Tuning a minibinder against the very short patch repair endonuclease

The starting design is an 86-residue minibinder with three helices, all of which touch the target, the bacterial very short patch repair endonuclease. The structures and outcomes described here come from computational modelling, so they are plausible but untested by experiment.

The target sequence: MVDVVDTATRSRMMSGIRGRNTKPEKLIRSLLHRRGFRFRLNVRELPGRPDIVLPRRRAVVFVHGCFWHGHNCALFKWPQTRSEFWREKIARNRLNDAKALAALAAQGWRVAVVWECALRGAQHNPQAVVERLAVWLEDESSAWFEARS

The starting binder sequence: SEEENREMLSDLKDIMEYAMELLHDVENGEISKEEAEKRLKKAMDVLENFKKIKKKKGEEFTEKQQDVVDFIEELKKDIEKALAKQ

Co-folded model of the target and the binder:
Amino acid sequence: MVDVVDTATRSRMMSGIRGRNTKPEKLIRSLLHRRGFRFRLNVRELPGRPDIVLPRRRAVVFVHGCFWHGHNCALFKWPQTRSEFWREKIARNRLNDAKALAALAAQGWRVAVVWECALRGAQHNPQAVVERLAVWLEDESSAWFEARS
Amino acid sequence: SEEENREMLSDLKDIMEYAMELLHDVENGEISKEEAEKRLKKAMDVLENFKKIKKKKGEEFTEKQQDVVDFIEELKKDIEKALAKQ
């Protein structure tokens, strides 16, 4: 691959955008791993292709970007340009998310959703979010977890 | 390639979310004007570099990429407008 910008250069360009150059799902995975949780990635046959799969806990975790998944939170803003196009695109994503959650529940999976607004707000701490998630993972009587701002 | 396009789309989405968070901080007075201008410039410089990459290759953004780029440009204007009120 002959490219003006390689992977390392692209990563450096993005480091200031991501802070420590860590995507939200990678941050959550790292924090869970340090707490002794073990999980699988890239389980393509599961509905919605969850970001993190913990088979021992019968649990999956989605880390959702608030805009792309249409989360009604303080950080969400509708584009004014091509607004009907965006409303349709987001509505389709939300429908697909709902179908995936229902299918996972029907297969007996416990489902967690961590919204990026829980991780990026001025007063929020990813460590605190993962602590709450870890407690939920240990309490197998609960089928649903959500972290949001 | 298809993988390169997915990676660029992911990076563009990160820039978009960075700009959305910045707009929120500006609108709620949680960041100084000087720091907000610095962060906005950083985001726009990265976006400009991605545009230069496409131009050098003789390529255009994919439809999905362009949709995100257009929204980032809208957010830039919103941030600038909000900063003018400070």

Helix 1 runs across the target's M14, R18 and K23 and on to its aromatic pair, F67 and W68. Helix 2 covers the target's M13 and I17, while helix 3 lies along the target's P79 to R82 loop and its F85 and W86. Each variant is compared with the parent, the best design so far. Mutations always refer to the binder, and target residues are marked as such.

The first variant is M20L/N49E. M20, in helix 1, rests against the target's F67, F76 and K77, and N49, in helix 2, against the target's M13. The pair is predicted to be advantageous and becomes the parent. L20 meets the target's F67, L75 and K77, while E49 stays on the same methionine. Leucine may suit this greasy patch with less flexibility to lose, though either mutation could be responsible.

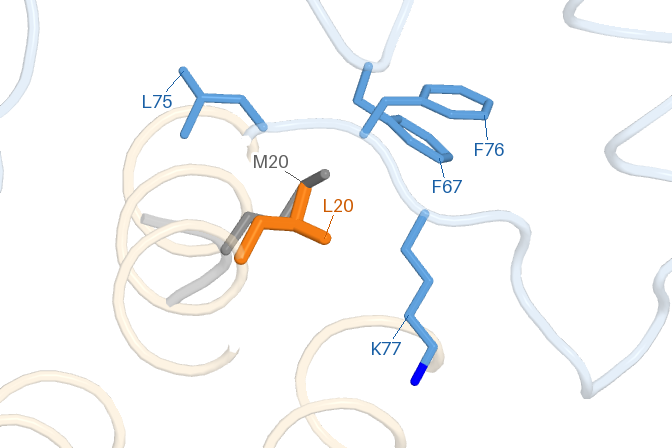
M20L beside the target's F67, L75, F76 and K77, with the old side chain gray, the new one orange and target residues blue. Only one of the repeated predictions is pictured each time, with dashes for its possible hydrogen bonds; the text goes by what most predictions agree on, which may be fewer bonds.

D11Y/K13M/I15W alters helix 1. D11 forms salt bridges with the target's R10, R18 and K23, both D11 and I15 touch the target's M14, and K13 lies on the target's W68. This variant ranks far lower. The model cannot place the binder reliably, so there are no new contacts to read. Lost charge pairing and added bulk are both plausible causes.

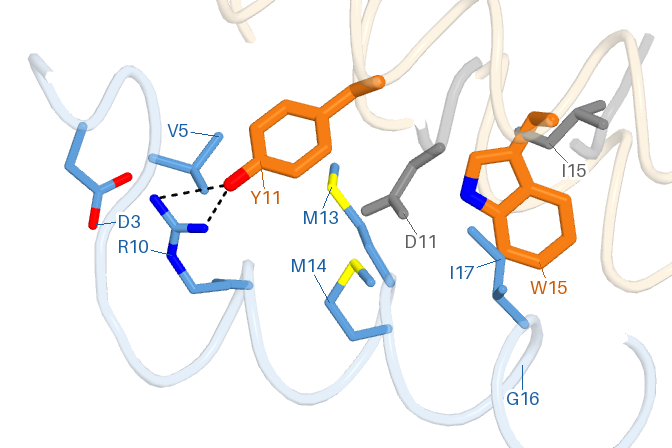
D11Y and I15W with target residues including R10, M13, M14 and I17.

D67A shortens a helix 3 aspartate that pairs with the target's R82 and presses against the target's F85 and W86. The change is expected to help greatly, and it is carried forward. A67 gives up the salt bridge but keeps both aromatic neighbours. Burying a carboxylate against rings means stripping away its water, a cost that probably outweighed the charge pairing. Alanine avoids that cost and also favors a helix.

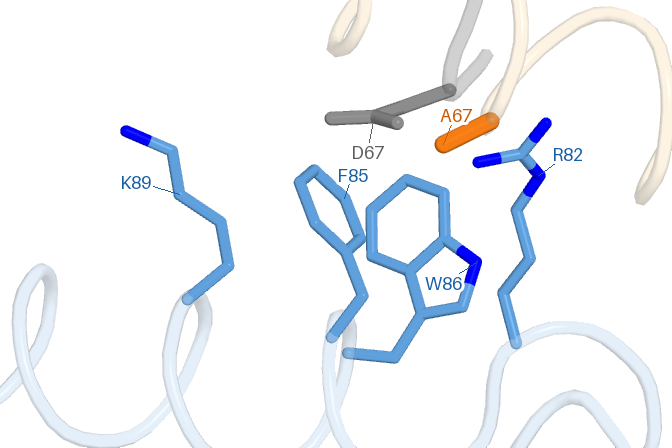
D67A with the target's R82, F85, W86 and K89.

In D14E/K64E, the helix 1 aspartate starts out bridging the target's R18 and K23, and the helix 3 lysine sits near a like charge, the target's K89. The variant scores about level with the parent, which stays. E14 keeps only the arginine bridge, and E64 now pairs with the target's K89. The gain and loss may cancel, or both may be minor.

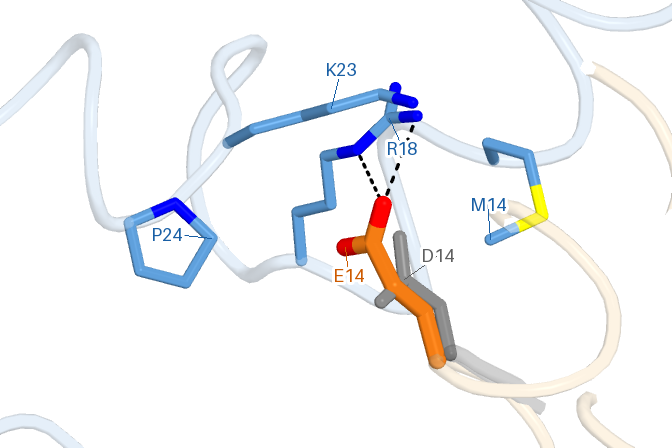
D14E with the target's M14, R18, K23 and P24.

Next comes E17A/E74L. E17, in helix 1, is close to the target's similarly charged E116. E74, in helix 3, lies along the target's P79, Q80 and T81, hydrogen bonding to the backbone of the latter two. The variant is predicted to bind much more weakly. A17 touches the target's R120, and L74 retains only contact with the target's Q80. The lost hydrogen bonds are a likely cause, although this pair cannot separate the two mutations.

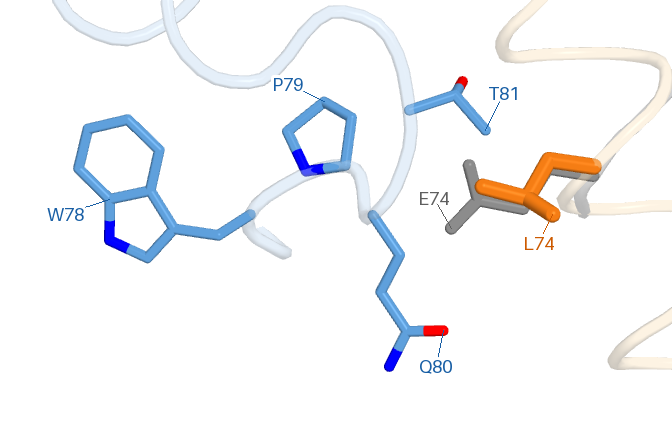
E74L with the target's W78, P79, Q80 and T81.

E17D keeps the charge near the target's E116 but shortens the side chain. It is predicted to be tolerated, with no real gain, and is not kept. D17 leaves that like charge behind and hydrogen bonds to the target's W68. The contacts look more favorable, so they do not explain the flat result.

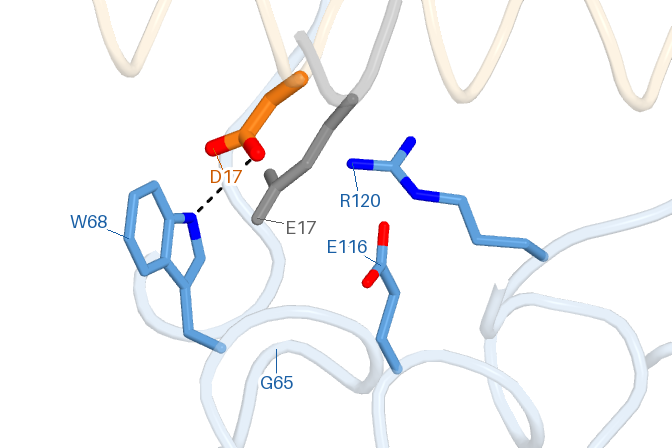
E17D with the target's G65, W68, E116 and R120.

D14Q/A67N/E74A changes the aspartate that bridges the target's R18 and K23, the alanine against the target's F85 and W86, and the glutamate on the target's Q80 and T81. It scores far below the parent. Q14 offers the target's R18 only a neutral hydrogen bond, N67 bonds to the target's R82 but leaves its W86, and A74 hardly reaches the loop. Any of these could contribute.

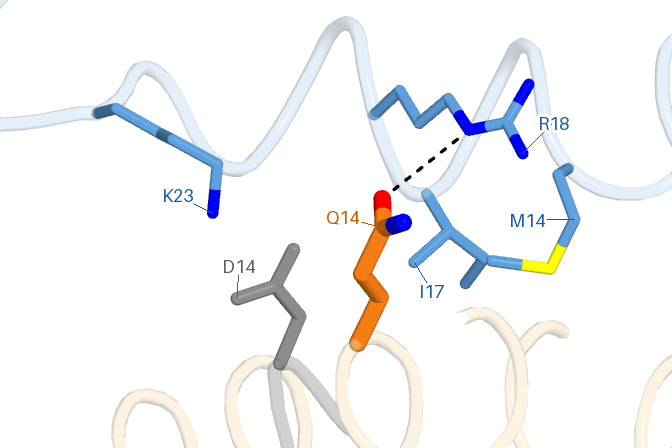
D14Q with the target's M14, I17, R18 and K23.

D11E/A67E lengthens the acid held between the target's R10 and R18 and replaces the alanine on the target's F85 and W86. The combination is expected to hurt badly. E11 loses the target's R18, while E67 pairs with the target's R82 and loses its W86. This fits the idea that position 67 prefers a small nonpolar residue, though D11E may share the blame.

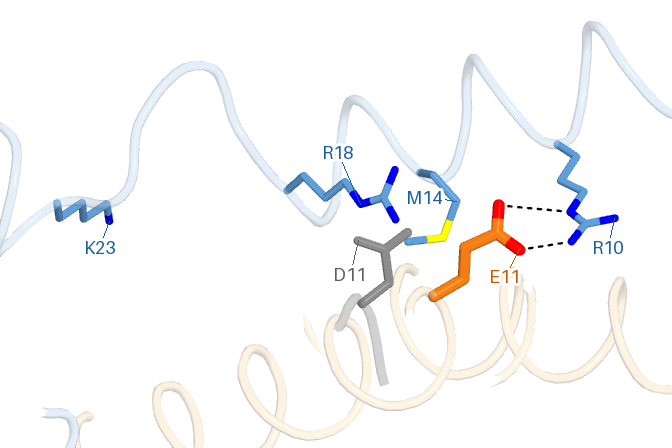
D11E with the target's R10, M14, R18 and K23.

S10D/D70G replaces a helix 1 serine that hydrogen bonds to the target's K23 and a helix 3 aspartate paired with the target's R82. Predicted binding is essentially unchanged, and the parent stands. D10 finds no lasting partner, and G70 only grazes the target's T81. Neither original interaction seems essential.

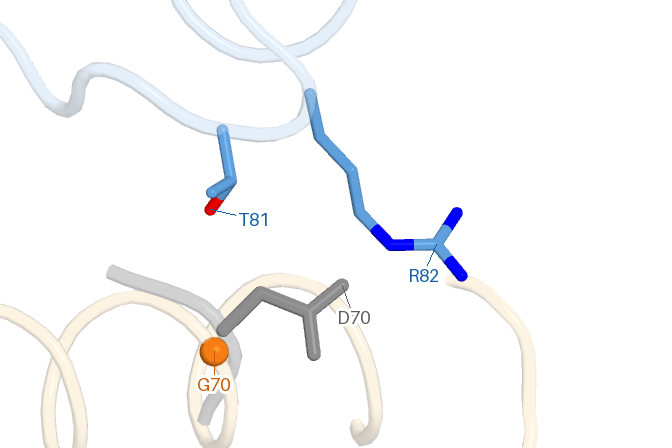
D70G with the target's T81 and R82.

In E4K/E63D/Q66F, the original E4 only brushes the target's D3 and R10, E63 touches the target's F85, and Q66 leans on the target's R82. The variant ranks alongside the parent and is set aside. K4 meets the target's V4, D63 makes slight contact with the target's R82, and F66 lies against that arginine. These are probably forgiving positions at the rim of the interface.

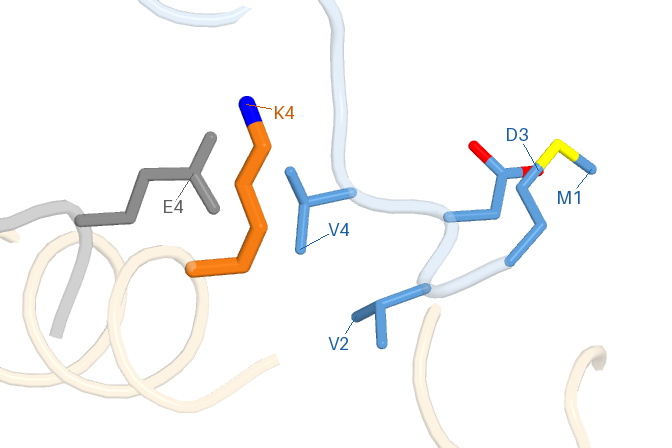
E4K with the target's M1, V2, D3 and V4.

L20I/K57R swaps the leucine on the target's F67 and a helix 2 lysine paired with the target's D6. Both together are predicted to be tolerated, without enough benefit to keep. I20 touches the target's F67 and L75, and R57 preserves the salt bridge. Each site keeps its chemistry, which probably explains the steadiness.

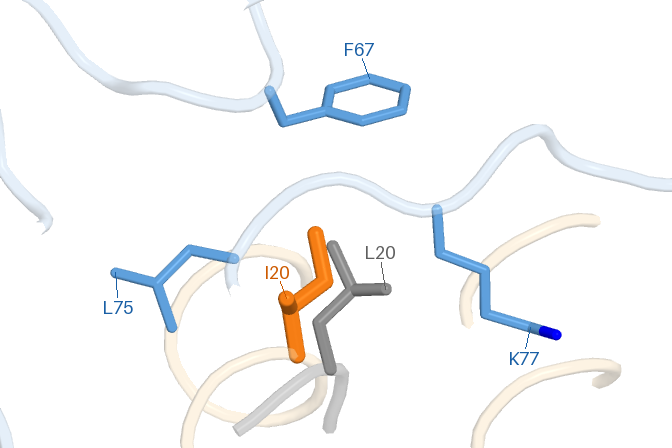
L20I with the target's F67, L75 and K77.

M16F/Q66Y puts rings in place of the helix 1 methionine on the target's F67 and the glutamine on the target's R82. It is predicted to be severely damaging. F16 contacts the target's F67 and W68, and Y66 stays on the arginine, so the contacts show no obvious fault. Since an earlier variant accepted phenylalanine at 66, crowding by the rigid ring at 16 is the likelier, though unproven, explanation.

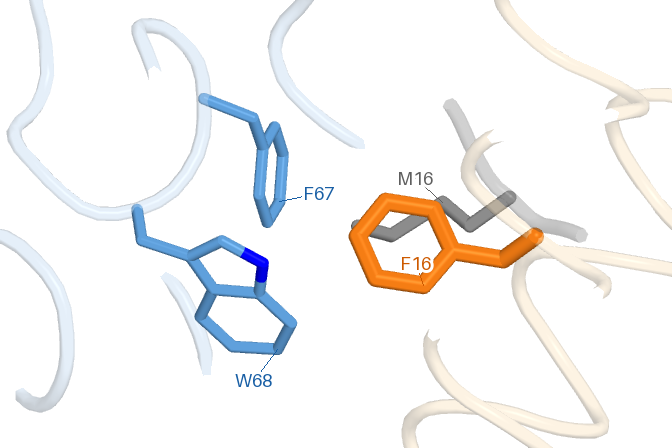
M16F with the target's F67 and W68.

A43L/F50G/E74F combines mutations in helices 2 and 3. A43 scarcely meets the target's I17, F50 spans the target's R10, M13 and M14, and E74 grips the target's loop at Q80 and T81. The variant ranks much lower. L43 adds little, G50 loses steady contact, and F74 touches the loop without hydrogen bonding. Removing a broad nonpolar contact and a polar anchor could each be costly.

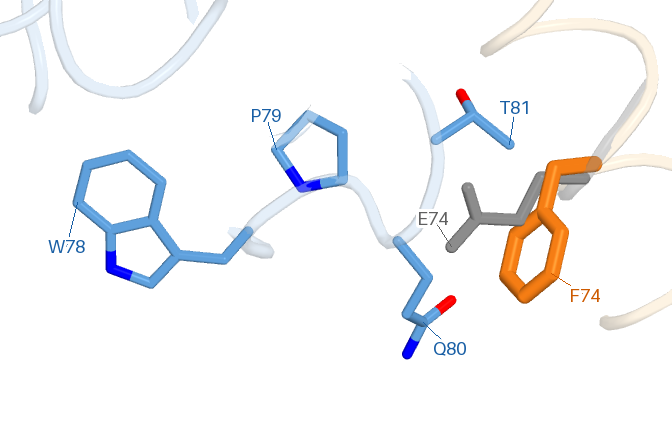
E74F with the target's W78, P79, Q80 and T81.

E74L on its own replaces the glutamate bonded to the target's Q80 and T81. The predicted binding is far weaker. L74 still lies against the target's P79 and Q80, but the hydrogen bonds are gone. This mutation is therefore sufficient for a large loss. The loop's backbone probably needs a hydrogen-bond acceptor, which leucine, alanine and phenylalanine side chains all lack.

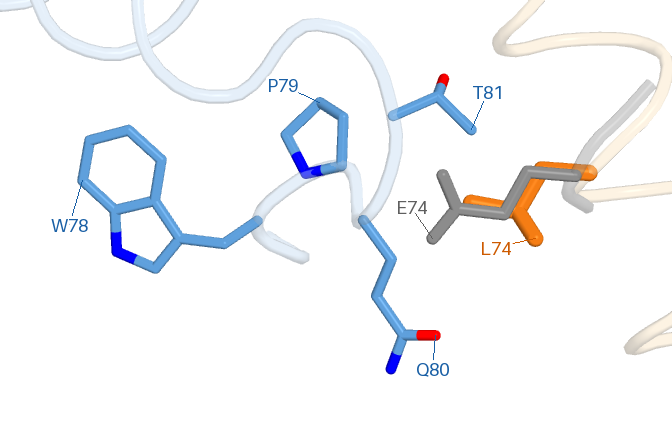
E74L alone, with the target's W78, P79, Q80 and T81.

D25E extends a helix 1 aspartate with no consistent target contact. It scores about the same as the parent and is not adopted. E25 reaches the target's R20 and forms a salt bridge, but such a pair may add little when water competes for both charges.

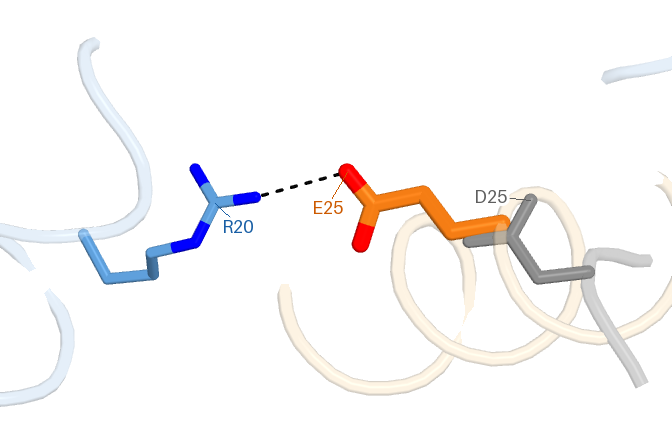
D25E with the target's R20.

I15V/D70K trims the isoleucine on the target's M14 and reverses the charge paired with the target's R82. The variant is expected to hurt considerably. V15 still touches the methionine, while K70 has no stable partner. Because an earlier variant tolerated glycine at 70, the lost bridge alone is an unlikely cause. Repulsion from the arginine or looser packing around valine may matter more.

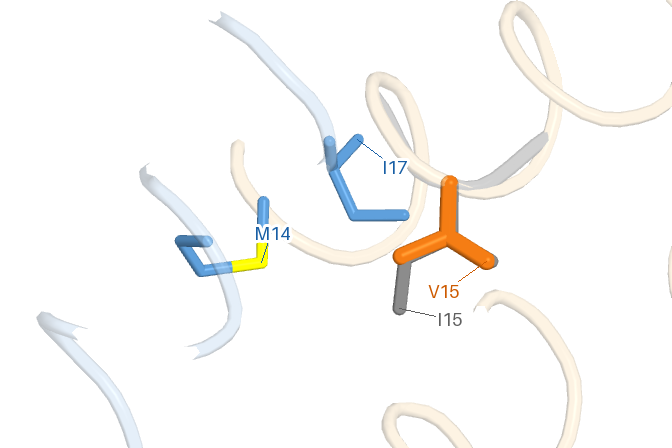
I15V with the target's M14 and I17, the old binder overlaid on the new pose.

D14E/M16I/A36G changes the aspartate bridging the target's R18 and K23, the methionine on the target's F67, and a helix 2 alanine with no regular target contact. The variant is predicted to bind more tightly and becomes the parent. E14 holds both salt bridges this time, I16 touches the target's F67 and W68, and G36 remains out of contact. Isoleucine may fit the aromatic pair without a ring's bulk, but no mutation here is tested alone.

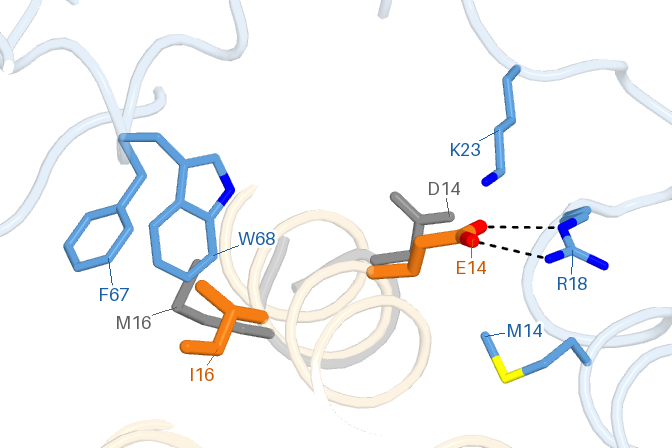
D14E and M16I with the target's M14, R18, K23, F67 and W68.

That variant is the best overall. It carries D14E/M16I/M20L/A36G/N49E/D67A, has a confidently modelled interface, and ranks far above the starting design.

The final binder sequence: SEEENREMLSDLKEIIEYALELLHDVENGEISKEEGEKRLKKAMDVLEEFKKIKKKKGEEFTEKQQAVVDFIEELKKDIEKALAKQ

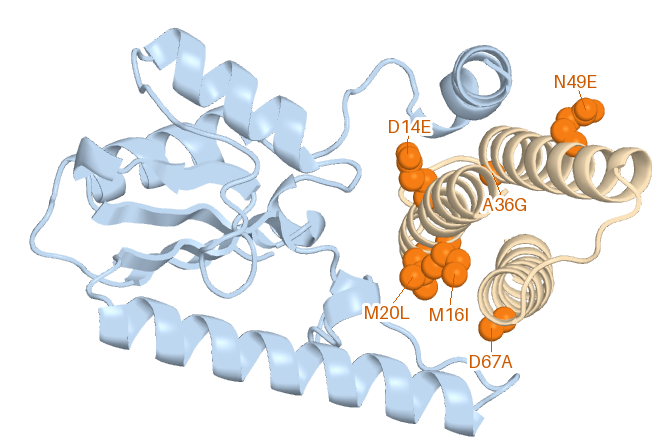
The final complex, with the target pale blue, the binder pale orange and side chains that differ from the start as orange spheres.

For this target, the predictions most clearly favor two features on binder helix 3: a small nonpolar residue at 67, against the target's F85 and W86, and a glutamate at 74, hydrogen bonded to the backbone of the target's Q80 and T81. Evidence from combined mutations also favors aspartate at 11 and an acid at 14 facing the target's R10, R18 and K23, medium aliphatic residues at 16 and 20 on the target's F67, and phenylalanine at 50 over the target's M13 and M14.

The predictions argue against an acid at binder position 67 or a nonpolar residue at 74 and, less certainly, against large rings at 11, 15 and 16 or a positive charge at 70. Extra salt bridges at the rim bring little predicted benefit. The modelled preference is for nonpolar side chains that fit the target's nonpolar patches, with acids placed where they meet its basic cluster or its loop backbone.